A binder for this site on a bacterial Mor transcription activator family protein faced a problem of mixed chemistry. Helices and loops presented aromatic and aliphatic side chains, which gain from being covered, beside lysine, glutamate and glutamine, which need new partners when they lose their water.

The target sequence was: MSYEKIKEMIAVFPLENRLPCAVAHYIAACLKAAPSDVGSAATTMGVKLDQCQLGLFGYGRKGHSSYKILGRKVDVGQDVLDRIRSAAKEGRIPCAVLWKIADSSGVTRAEVGNAADSLGIKIFPCQLGAFKE

The starting binder, a nanobody, was: EVQLVESGGGLVKPGGSLRLSCAASGFSFSTLLMFWFRQAPGKEREFVSAINPFGITAYADSVKGRFTISRDNAKNSLYLQMNSLRAEDTAVYYCVTKEFGDLRLSEYWGQGTLVTVSS

Predicted complex (target, then binder):
Amino acid sequence: MSYEKIKEMIAVFPLENRLPCAVAHYIAACLKAAPSDVGSAATTMGVKLDQCQLGLFGYGRKGHSSYKILGRKVDVGQDVLDRIRSAAKEGRIPCAVLWKIADSSGVTRAEVGNAADSLGIKIFPCQLGAFKE
Amino acid sequence: EVQLVESGGGLVKPGGSLRLSCAASGFSFSTLLMFWFRQAPGKEREFVSAINPFGITAYADSVKGRFTISRDNAKNSLYLQMNSLRAEDTAVYYCVTKEFGDLRLSEYWGQGTLVTVSS
């Protein structure tokens, strides 16, 4: 897999030095590349991943209303909570697994991300490789 | 009303050339991120090329060096110059725009223009 074509595609998006999660995944789909390779290419370019679709990272700081980190309650129903608990291992659940739960349950990615947070379950790993070990 | 209309498809021999056009209306075209995608019979749609408002381009490996994307903002038009055509380039070609806002991807697709490469 060639980082050069991934870097070219990232440059097409005029997002300064930031790359929203949704855009990174779109690039991966366009190039039939692994999402983690897009994340790695962004890191090599000094481009920061942001706007995580689960709400985990890349939102604003204190004092910035447009970028606030939302610690929020969601009502996704007991079935979704049970699915998240069942899929978690050692207090962790992968981003990809939460996406599958959202898709199969008809709830949003933000909702399952907040549901996992409300259960005290850590979201890890990110499909793009944010927060590497 | 937003519209993308492709034209310029047709039958061409291997090694030949063809120029596709896409007329955009109902958009602020000069600000758009524009794409060409294609879909061969029985296959999934695949990325061909992209161009941003500043003229920065990207290409799929399978077409790099043979295809050239360009835009004319004054005419609200997108182009794909296709040279050294091969049988595997046979597909319906789509003009596409994507808008990215507030964690959502909005996409608009034209109806497509058929390119057939055959001896």

All structures and binding outcomes described here came from computational prediction, and none was measured. Residues are numbered sequentially along each chain, without an antibody scheme. Every mutation was made in the binder, starting from the best design so far, called the parent.

The first variant, K98P/F100Y, altered CDR3, where Lys98 lay against target Tyr26 and Phe100 against target Phe13 and Val23. What it produced was much weaker predicted binding, and it was discarded. No reliable complex emerged to explain why, although proline restricts the backbone and may have changed how the loop sat.

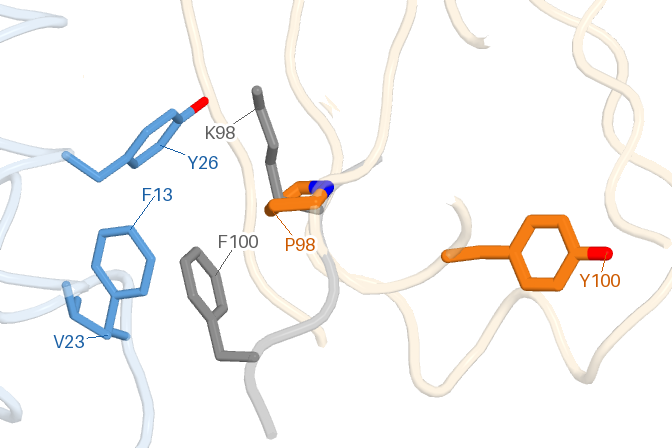
K98P/F100Y is shown with target Phe13, Val23 and Tyr26, with old side chains in gray, new ones in orange and target residues in blue. Only one of the repeated predictions is pictured each time, with dashes for its possible hydrogen bonds; the text follows the consensus of the predictions, so the two can differ.

T57Y/L103D changed CDR2 Thr57, which grazed target Val12, and CDR3 Leu103, which rested on target Gln51 and Tyr59. This variant was expected to bind more weakly than the parent, which was retained. Its placement was uncertain, and either the larger ring or the cost of desolvating aspartate could have been responsible.

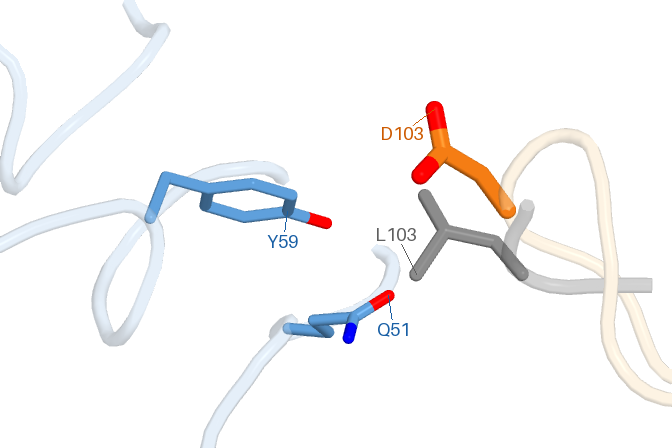
L103D is shown with target Gln51 and Tyr59.

K98P/F100Y/L105V repeated the first pair of mutations and also shortened CDR3 Leu105, which touched target Ala22 and Tyr26. Applied to the parent, it strongly favored predicted binding, and all three mutations were carried forward. Pro98 kept the contact with target Tyr26, Tyr100 reached target Leu15 as well as Phe13 and Val23, and Val105 met target Val23 and Tyr26. Elsewhere, binder Asp102 gained a hydrogen bond to target Gln51, and binder Ala58 gained contact with target Glu8.

Only L105V separated this variant from the first, so valine was decisive in this background. Its shorter side chain plausibly let the proline-containing loop settle around target Tyr26, though its value without the other two mutations was not tested.

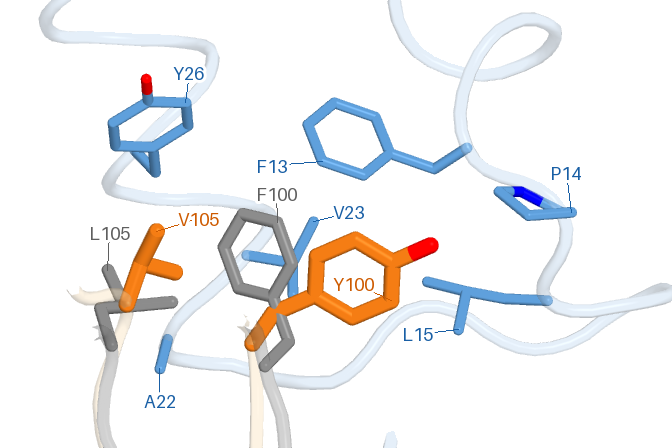
F100Y and L105V are shown with target Phe13, Leu15, Ala22, Val23 and Tyr26.

F35Y/A50V enlarged CDR1 Phe35, which nestled against target Met9, Phe13 and Tyr26, and CDR2 Ala50, which touched target Val12. The computed effect was highly unfavorable for binding, and the parent stood. With no dependable structure, one could only infer that this nonpolar region had no partner for a hydroxyl or no room for extra methyl groups.

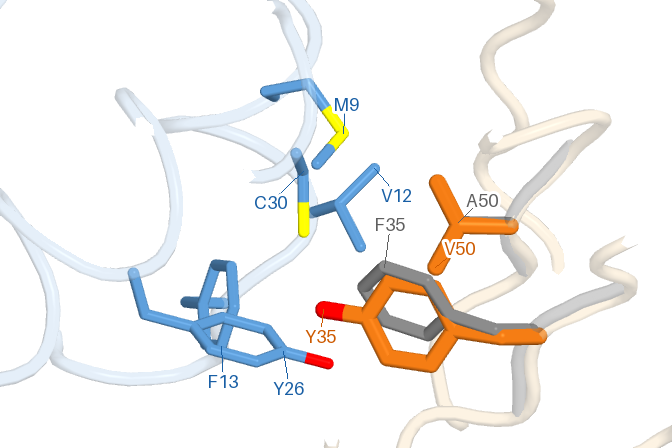
F35Y/A50V is shown with target Met9, Val12, Phe13 and Tyr26.

N52H/Y100R replaced CDR2 Asn52, hydrogen-bonded to the backbone of target Val12, and Tyr100, which covered target Phe13, Leu15 and Val23. What resulted was far weaker predicted binding, and neither mutation was kept. The binder could not be placed with confidence. Histidine may have missed the hydrogen bond, or arginine may have brought charge onto a hydrophobic patch.

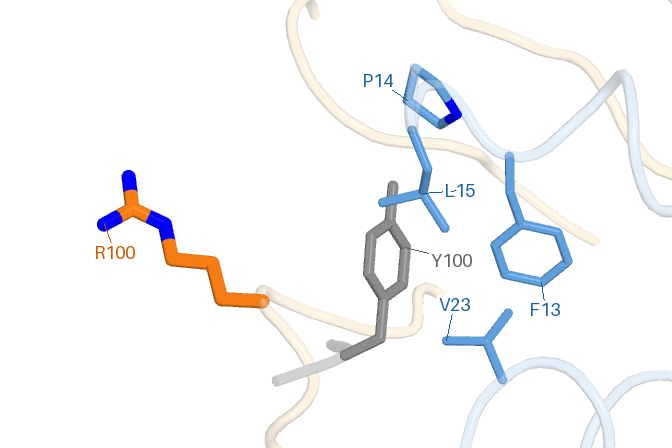
Y100R is shown with target Phe13, Pro14, Leu15 and Val23.

L33I/A58D/L103F involved all three CDRs: Leu33 lay on target Val12 and Phe13, Ala58 on target Glu8 and Met9, and Leu103 on target Tyr59. The variant was expected to bind much less tightly than the parent and was dropped. Its contacts were unresolved. Repulsion between the new aspartate and target Glu8 was one possible cause, inseparable from the two changes of shape.

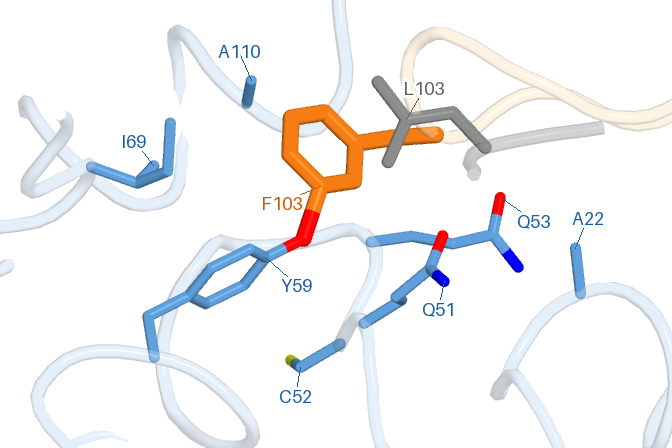
L103F is shown among target residues including Gln51, Gln53 and Tyr59.

A58V/E107M altered Ala58, beside target Glu8 and Met9, and CDR3 Glu107, which leaned on target Tyr26 and hydrogen-bonded to it. Applied to the parent, the pair strongly disfavored modelled binding and was set aside. No trustworthy arrangement was found, but methionine could hardly have replaced the carboxylate as a hydrogen-bond acceptor.

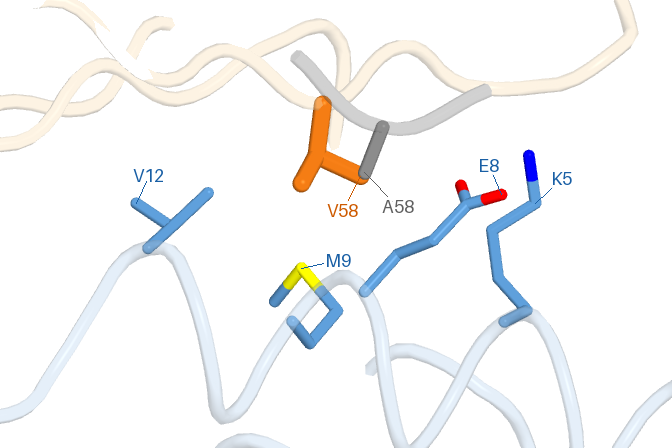
A58V is shown with target Lys5, Glu8, Met9 and Val12.

L33G/D102G/V105L removed the side chains of Leu33, on target Val12 and Phe13, and Asp102, bonded to target Gln51, while lengthening Val105, on target Val23 and Tyr26. The predicted effect was very unfavorable, leaving the parent in place. The complex was poorly defined. Leucine at 105 recreated the combination in the first variant, and the glycines may also have cost packing and rigidity.

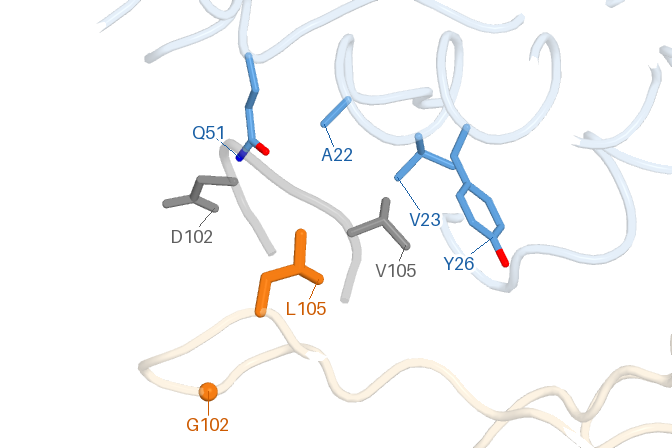
V105L and D102G are shown with target Ala22, Val23, Tyr26 and Gln51.

L33I/I56K changed two neighbors of target Val12: Leu33, which also met target Phe13, and CDR2 Ile56, which also met target Ala11. What it gave was much weaker computed binding, so it was not adopted. No firm contacts could be assigned. Either the shifted branch at 33 or a charge at 56 may have suited this nonpolar surface poorly.

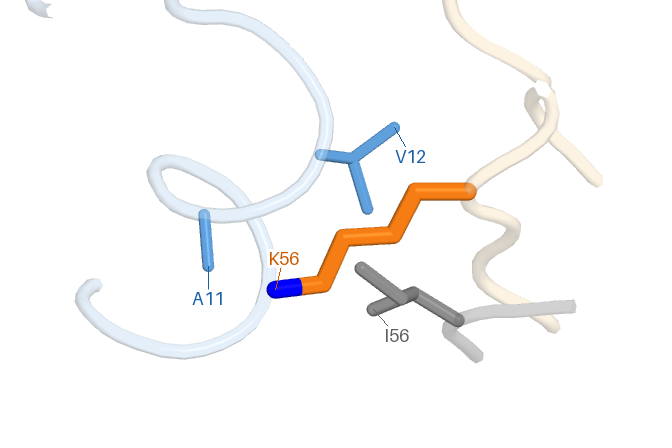
I56K is shown with target Ala11 and Val12.

R104I/E107D replaced CDR3 Arg104, which only brushed target Ala22, and shortened Glu107, the partner of target Tyr26. The expectation was of far weaker binding, and the parent remained. Although the geometry was uncertain, aspartate preserved the charge at 107, so lost reach was a possible explanation, as was removal of the arginine.

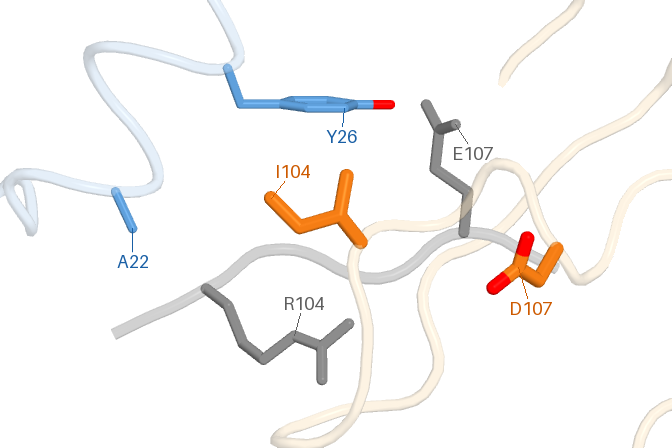
R104I/E107D is shown with target Ala22 and Tyr26.

I56W/E107Q put an indole in place of Ile56, on target Ala11 and Val12, and an amide in place of the Glu107 carboxylate, on target Tyr26. Introduced into the parent, it heavily disfavored predicted binding and was abandoned. No convincing complex formed in the model. Tryptophan may have been too bulky, or glutamine too weak an acceptor for the phenolic hydroxyl.

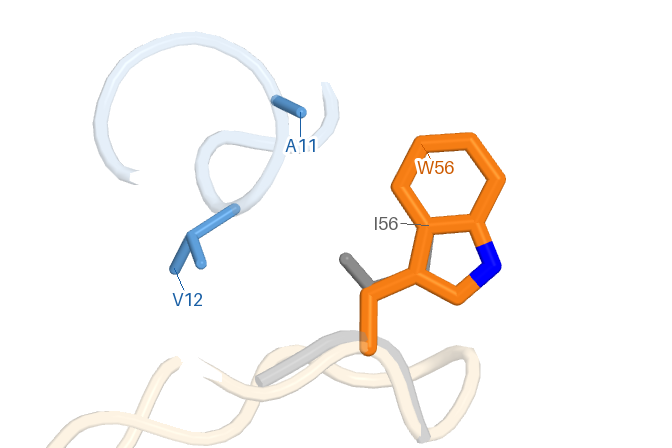
I56W is shown with target Ala11 and Val12.

D102N/E107V neutralized two CDR3 acids, Asp102 and Glu107, which hydrogen-bonded to target Gln51 and Tyr26 respectively. The modelled effect was strongly unfavorable, and the parent was kept. The new contacts were unknown, but asparagine could still form hydrogen bonds whereas the valine side chain could not, which cast somewhat more suspicion on position 107.

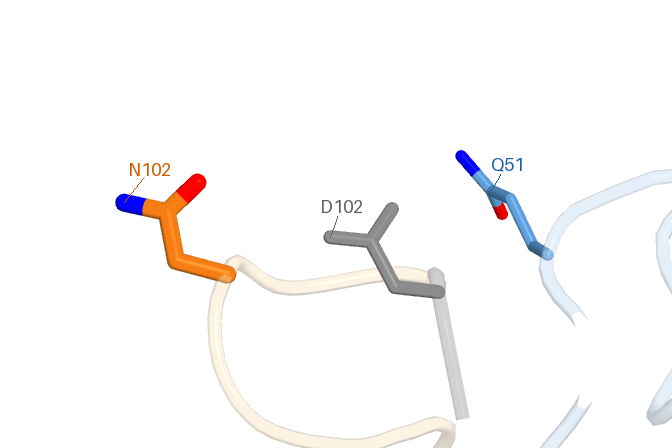
D102N is shown with target Gln51.

L33F/F35V/Y100P exchanged Leu33, Phe35 and Tyr100, the binder side chains surrounding target Phe13. What this produced was a steep fall in predicted binding, and it went no further. The binder had no well-defined position. All three replacements were hydrophobic, suggesting that shape or backbone geometry mattered as well as nonpolar character.

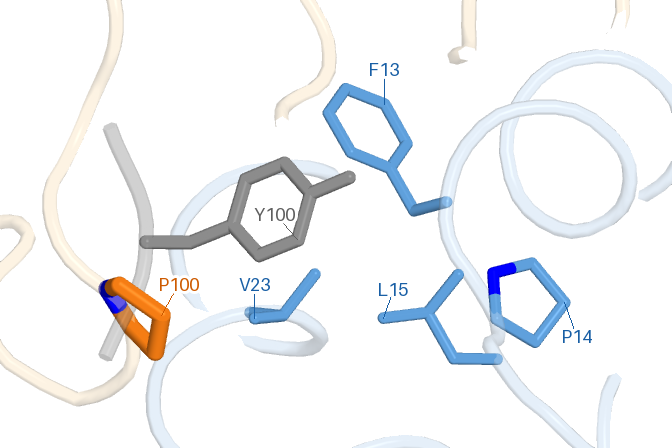
Y100P is shown with target Phe13, Pro14, Leu15 and Val23.

A58V/D102S/V105L changed Ala58, on target Glu8 and Met9, Asp102, on target Gln51, and Val105, on target Val23 and Tyr26. Compared with the parent, the variant was expected to bind much more weakly, and it was rejected. It yielded no reliable structure, but binder Leu105 had again fared badly alongside Pro98 and Tyr100. Serine may also have been too short to reach target Gln51.

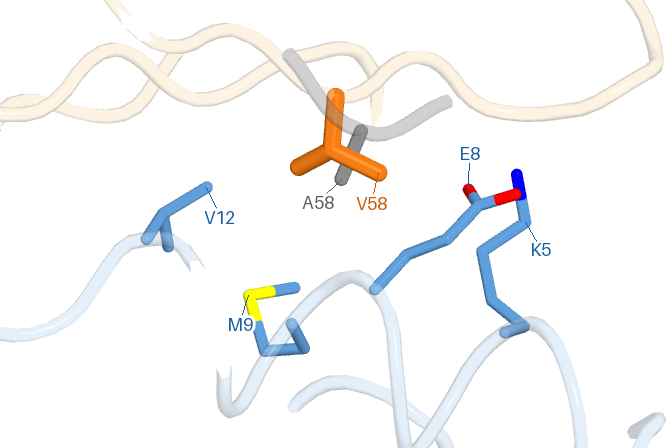
A58V is shown beside target Lys5, Glu8, Met9 and Val12.

N52I/T57Y altered CDR2 at Asn52, bonded to the backbone of target Val12, and Thr57, which scarcely reached the same residue. Applied to the parent, it greatly disfavored computed binding and was not retained. The interface was left undetermined. An isoleucine side chain could not have made the hydrogen bond, although Tyr57 had also appeared in an earlier losing variant.

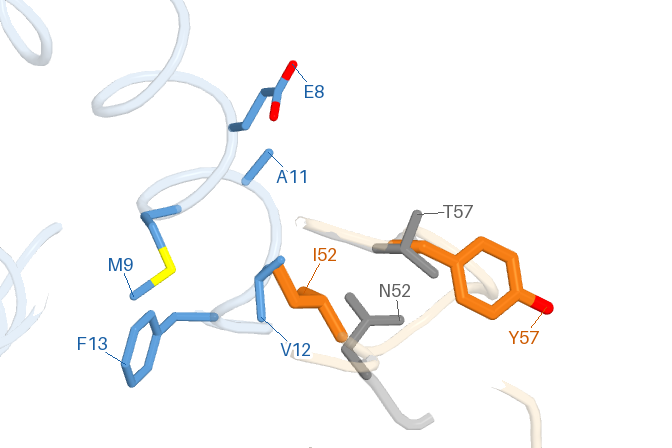
N52I/T57Y is shown with target Glu8, Met9, Ala11, Val12 and Phe13.

F54D/T57H replaced CDR2 Phe54, which lay against target Pro14, and Thr57, at the fringe of target Val12. The effect on predicted binding was markedly unfavorable, and the parent was unchanged. No secure placement was obtained. Aromatic faces pair well with proline rings, so aspartate may have forfeited useful packing, but the histidine could not be excluded.

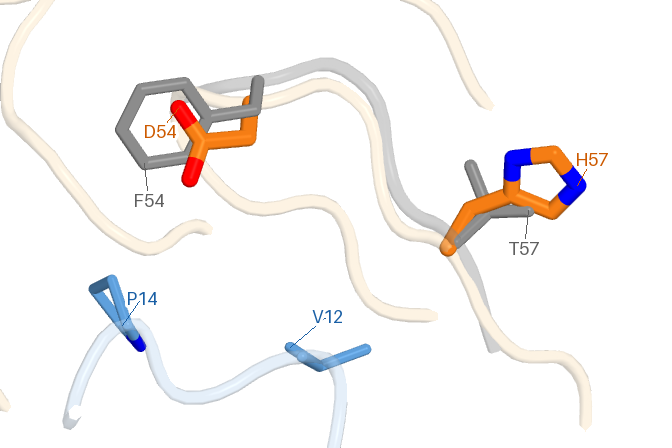
F54D/T57H is shown with target Val12 and Pro14.

A58V/L103G enlarged Ala58, on target Glu8 and Met9, and removed the side chain of Leu103, on target Tyr59. What it produced was tighter predicted binding, and it became the parent. Val58 touched target Glu8 and Val12, while the Gly103 backbone hydrogen-bonded to target Gln51. The gain came although binder Phe47 lost contact with target Cys30, and binder Ile56 with target Ala11 and Val12.

Glycine may have allowed the loop to turn its backbone toward the glutamine, while valine perhaps took over the covering of target Val12. Neither mutation was tested alone, but the earlier losses involving A58V now seemed more likely due to its companions.

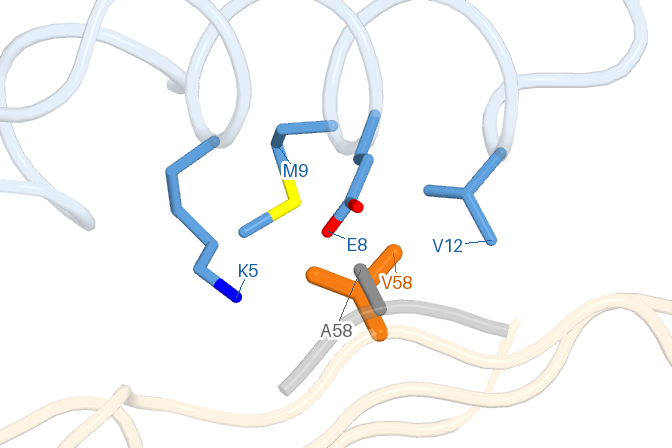
A58V is shown near target Lys5, Glu8, Met9 and Val12.

L33Y/G103E/R104F changed Leu33, on target Val12 and Phe13, Gly103, bonded to target Gln51, and Arg104, just within reach of target Ala22. The variant was expected to bind far more weakly than its parent and was discarded. The binder shifted on the target. Tyr33 kept both contacts, but Glu103 and Phe104 made only glancing ones, including to target Ala22 and Gln53. The backbone bond from position 103 disappeared, and binder Tyr100 left target Leu15. A reshaped CDR3 or the larger ring at 33 could have driven the movement.

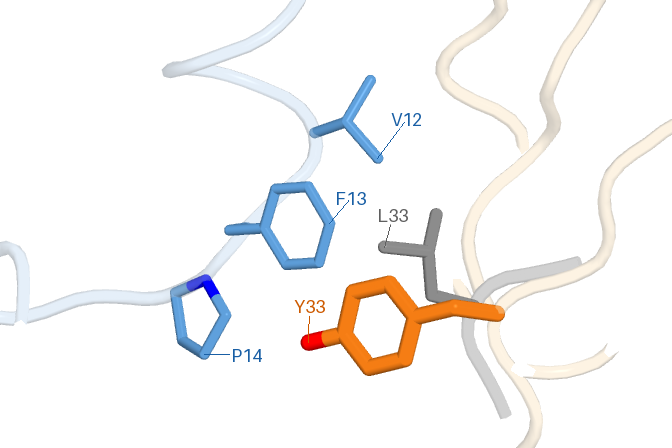
L33Y is shown with target Val12, Phe13 and Pro14.

The best design overall was therefore A58V/K98P/F100Y/L103G/V105 in place of Leu105, that is, the K98P/F100Y/L105V variant with A58V/L103G added. Its interface was modelled with confidence, and it was predicted to bind far better than the starting nanobody.

Its sequence was: EVQLVESGGGLVKPGGSLRLSCAASGFSFSTLLMFWFRQAPGKEREFVSAINPFGITVYADSVKGRFTISRDNAKNSLYLQMNSLRAEDTAVYYCVTPEYGDGRVSEYWGQGTLVTVSS

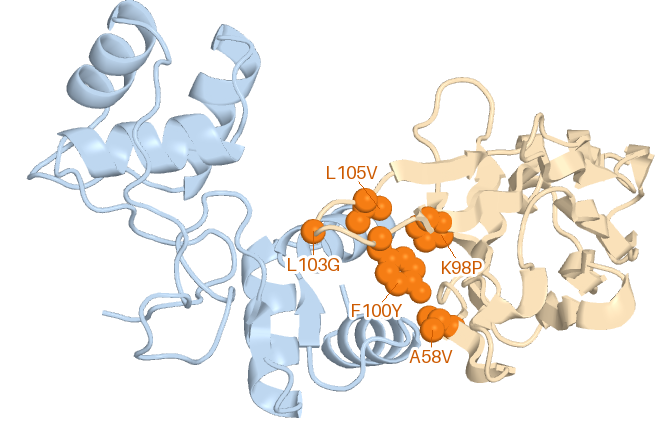
The final complex is shown with the target in pale blue, the binder in pale orange and the side chains that differ from the start as orange spheres.

The predictions favored a closely fitted hydrophobic center. Binder Leu33, Phe35 and Tyr100 enclosed target Phe13, with the tyrosine extending to target Leu15 and Val23. Compact Pro98 and Val105 from the binder lay against target Tyr26, and a small nonpolar residue at binder position 58 met target Glu8 and Val12. Framework Phe37 and Phe47 covered target Cys30, Met9 and Leu31.

Around this center they favored hydrogen bonds from binder Asn52 to the target Val12 backbone, from binder Glu107 to target Tyr26, and from the binder Gly103 backbone to target Gln51. Framework Glu44 and Asp61 added salt bridges to target Lys32 and Lys5 respectively. The predictions disfavored leucine at binder position 105 alongside Pro98 and Tyr100. Less certainly, because the mutations came in groups, they also disfavored replacing binder Asn52 or Glu107, reshaping binder positions 33 and 35, and placing charges against the target's nonpolar surface.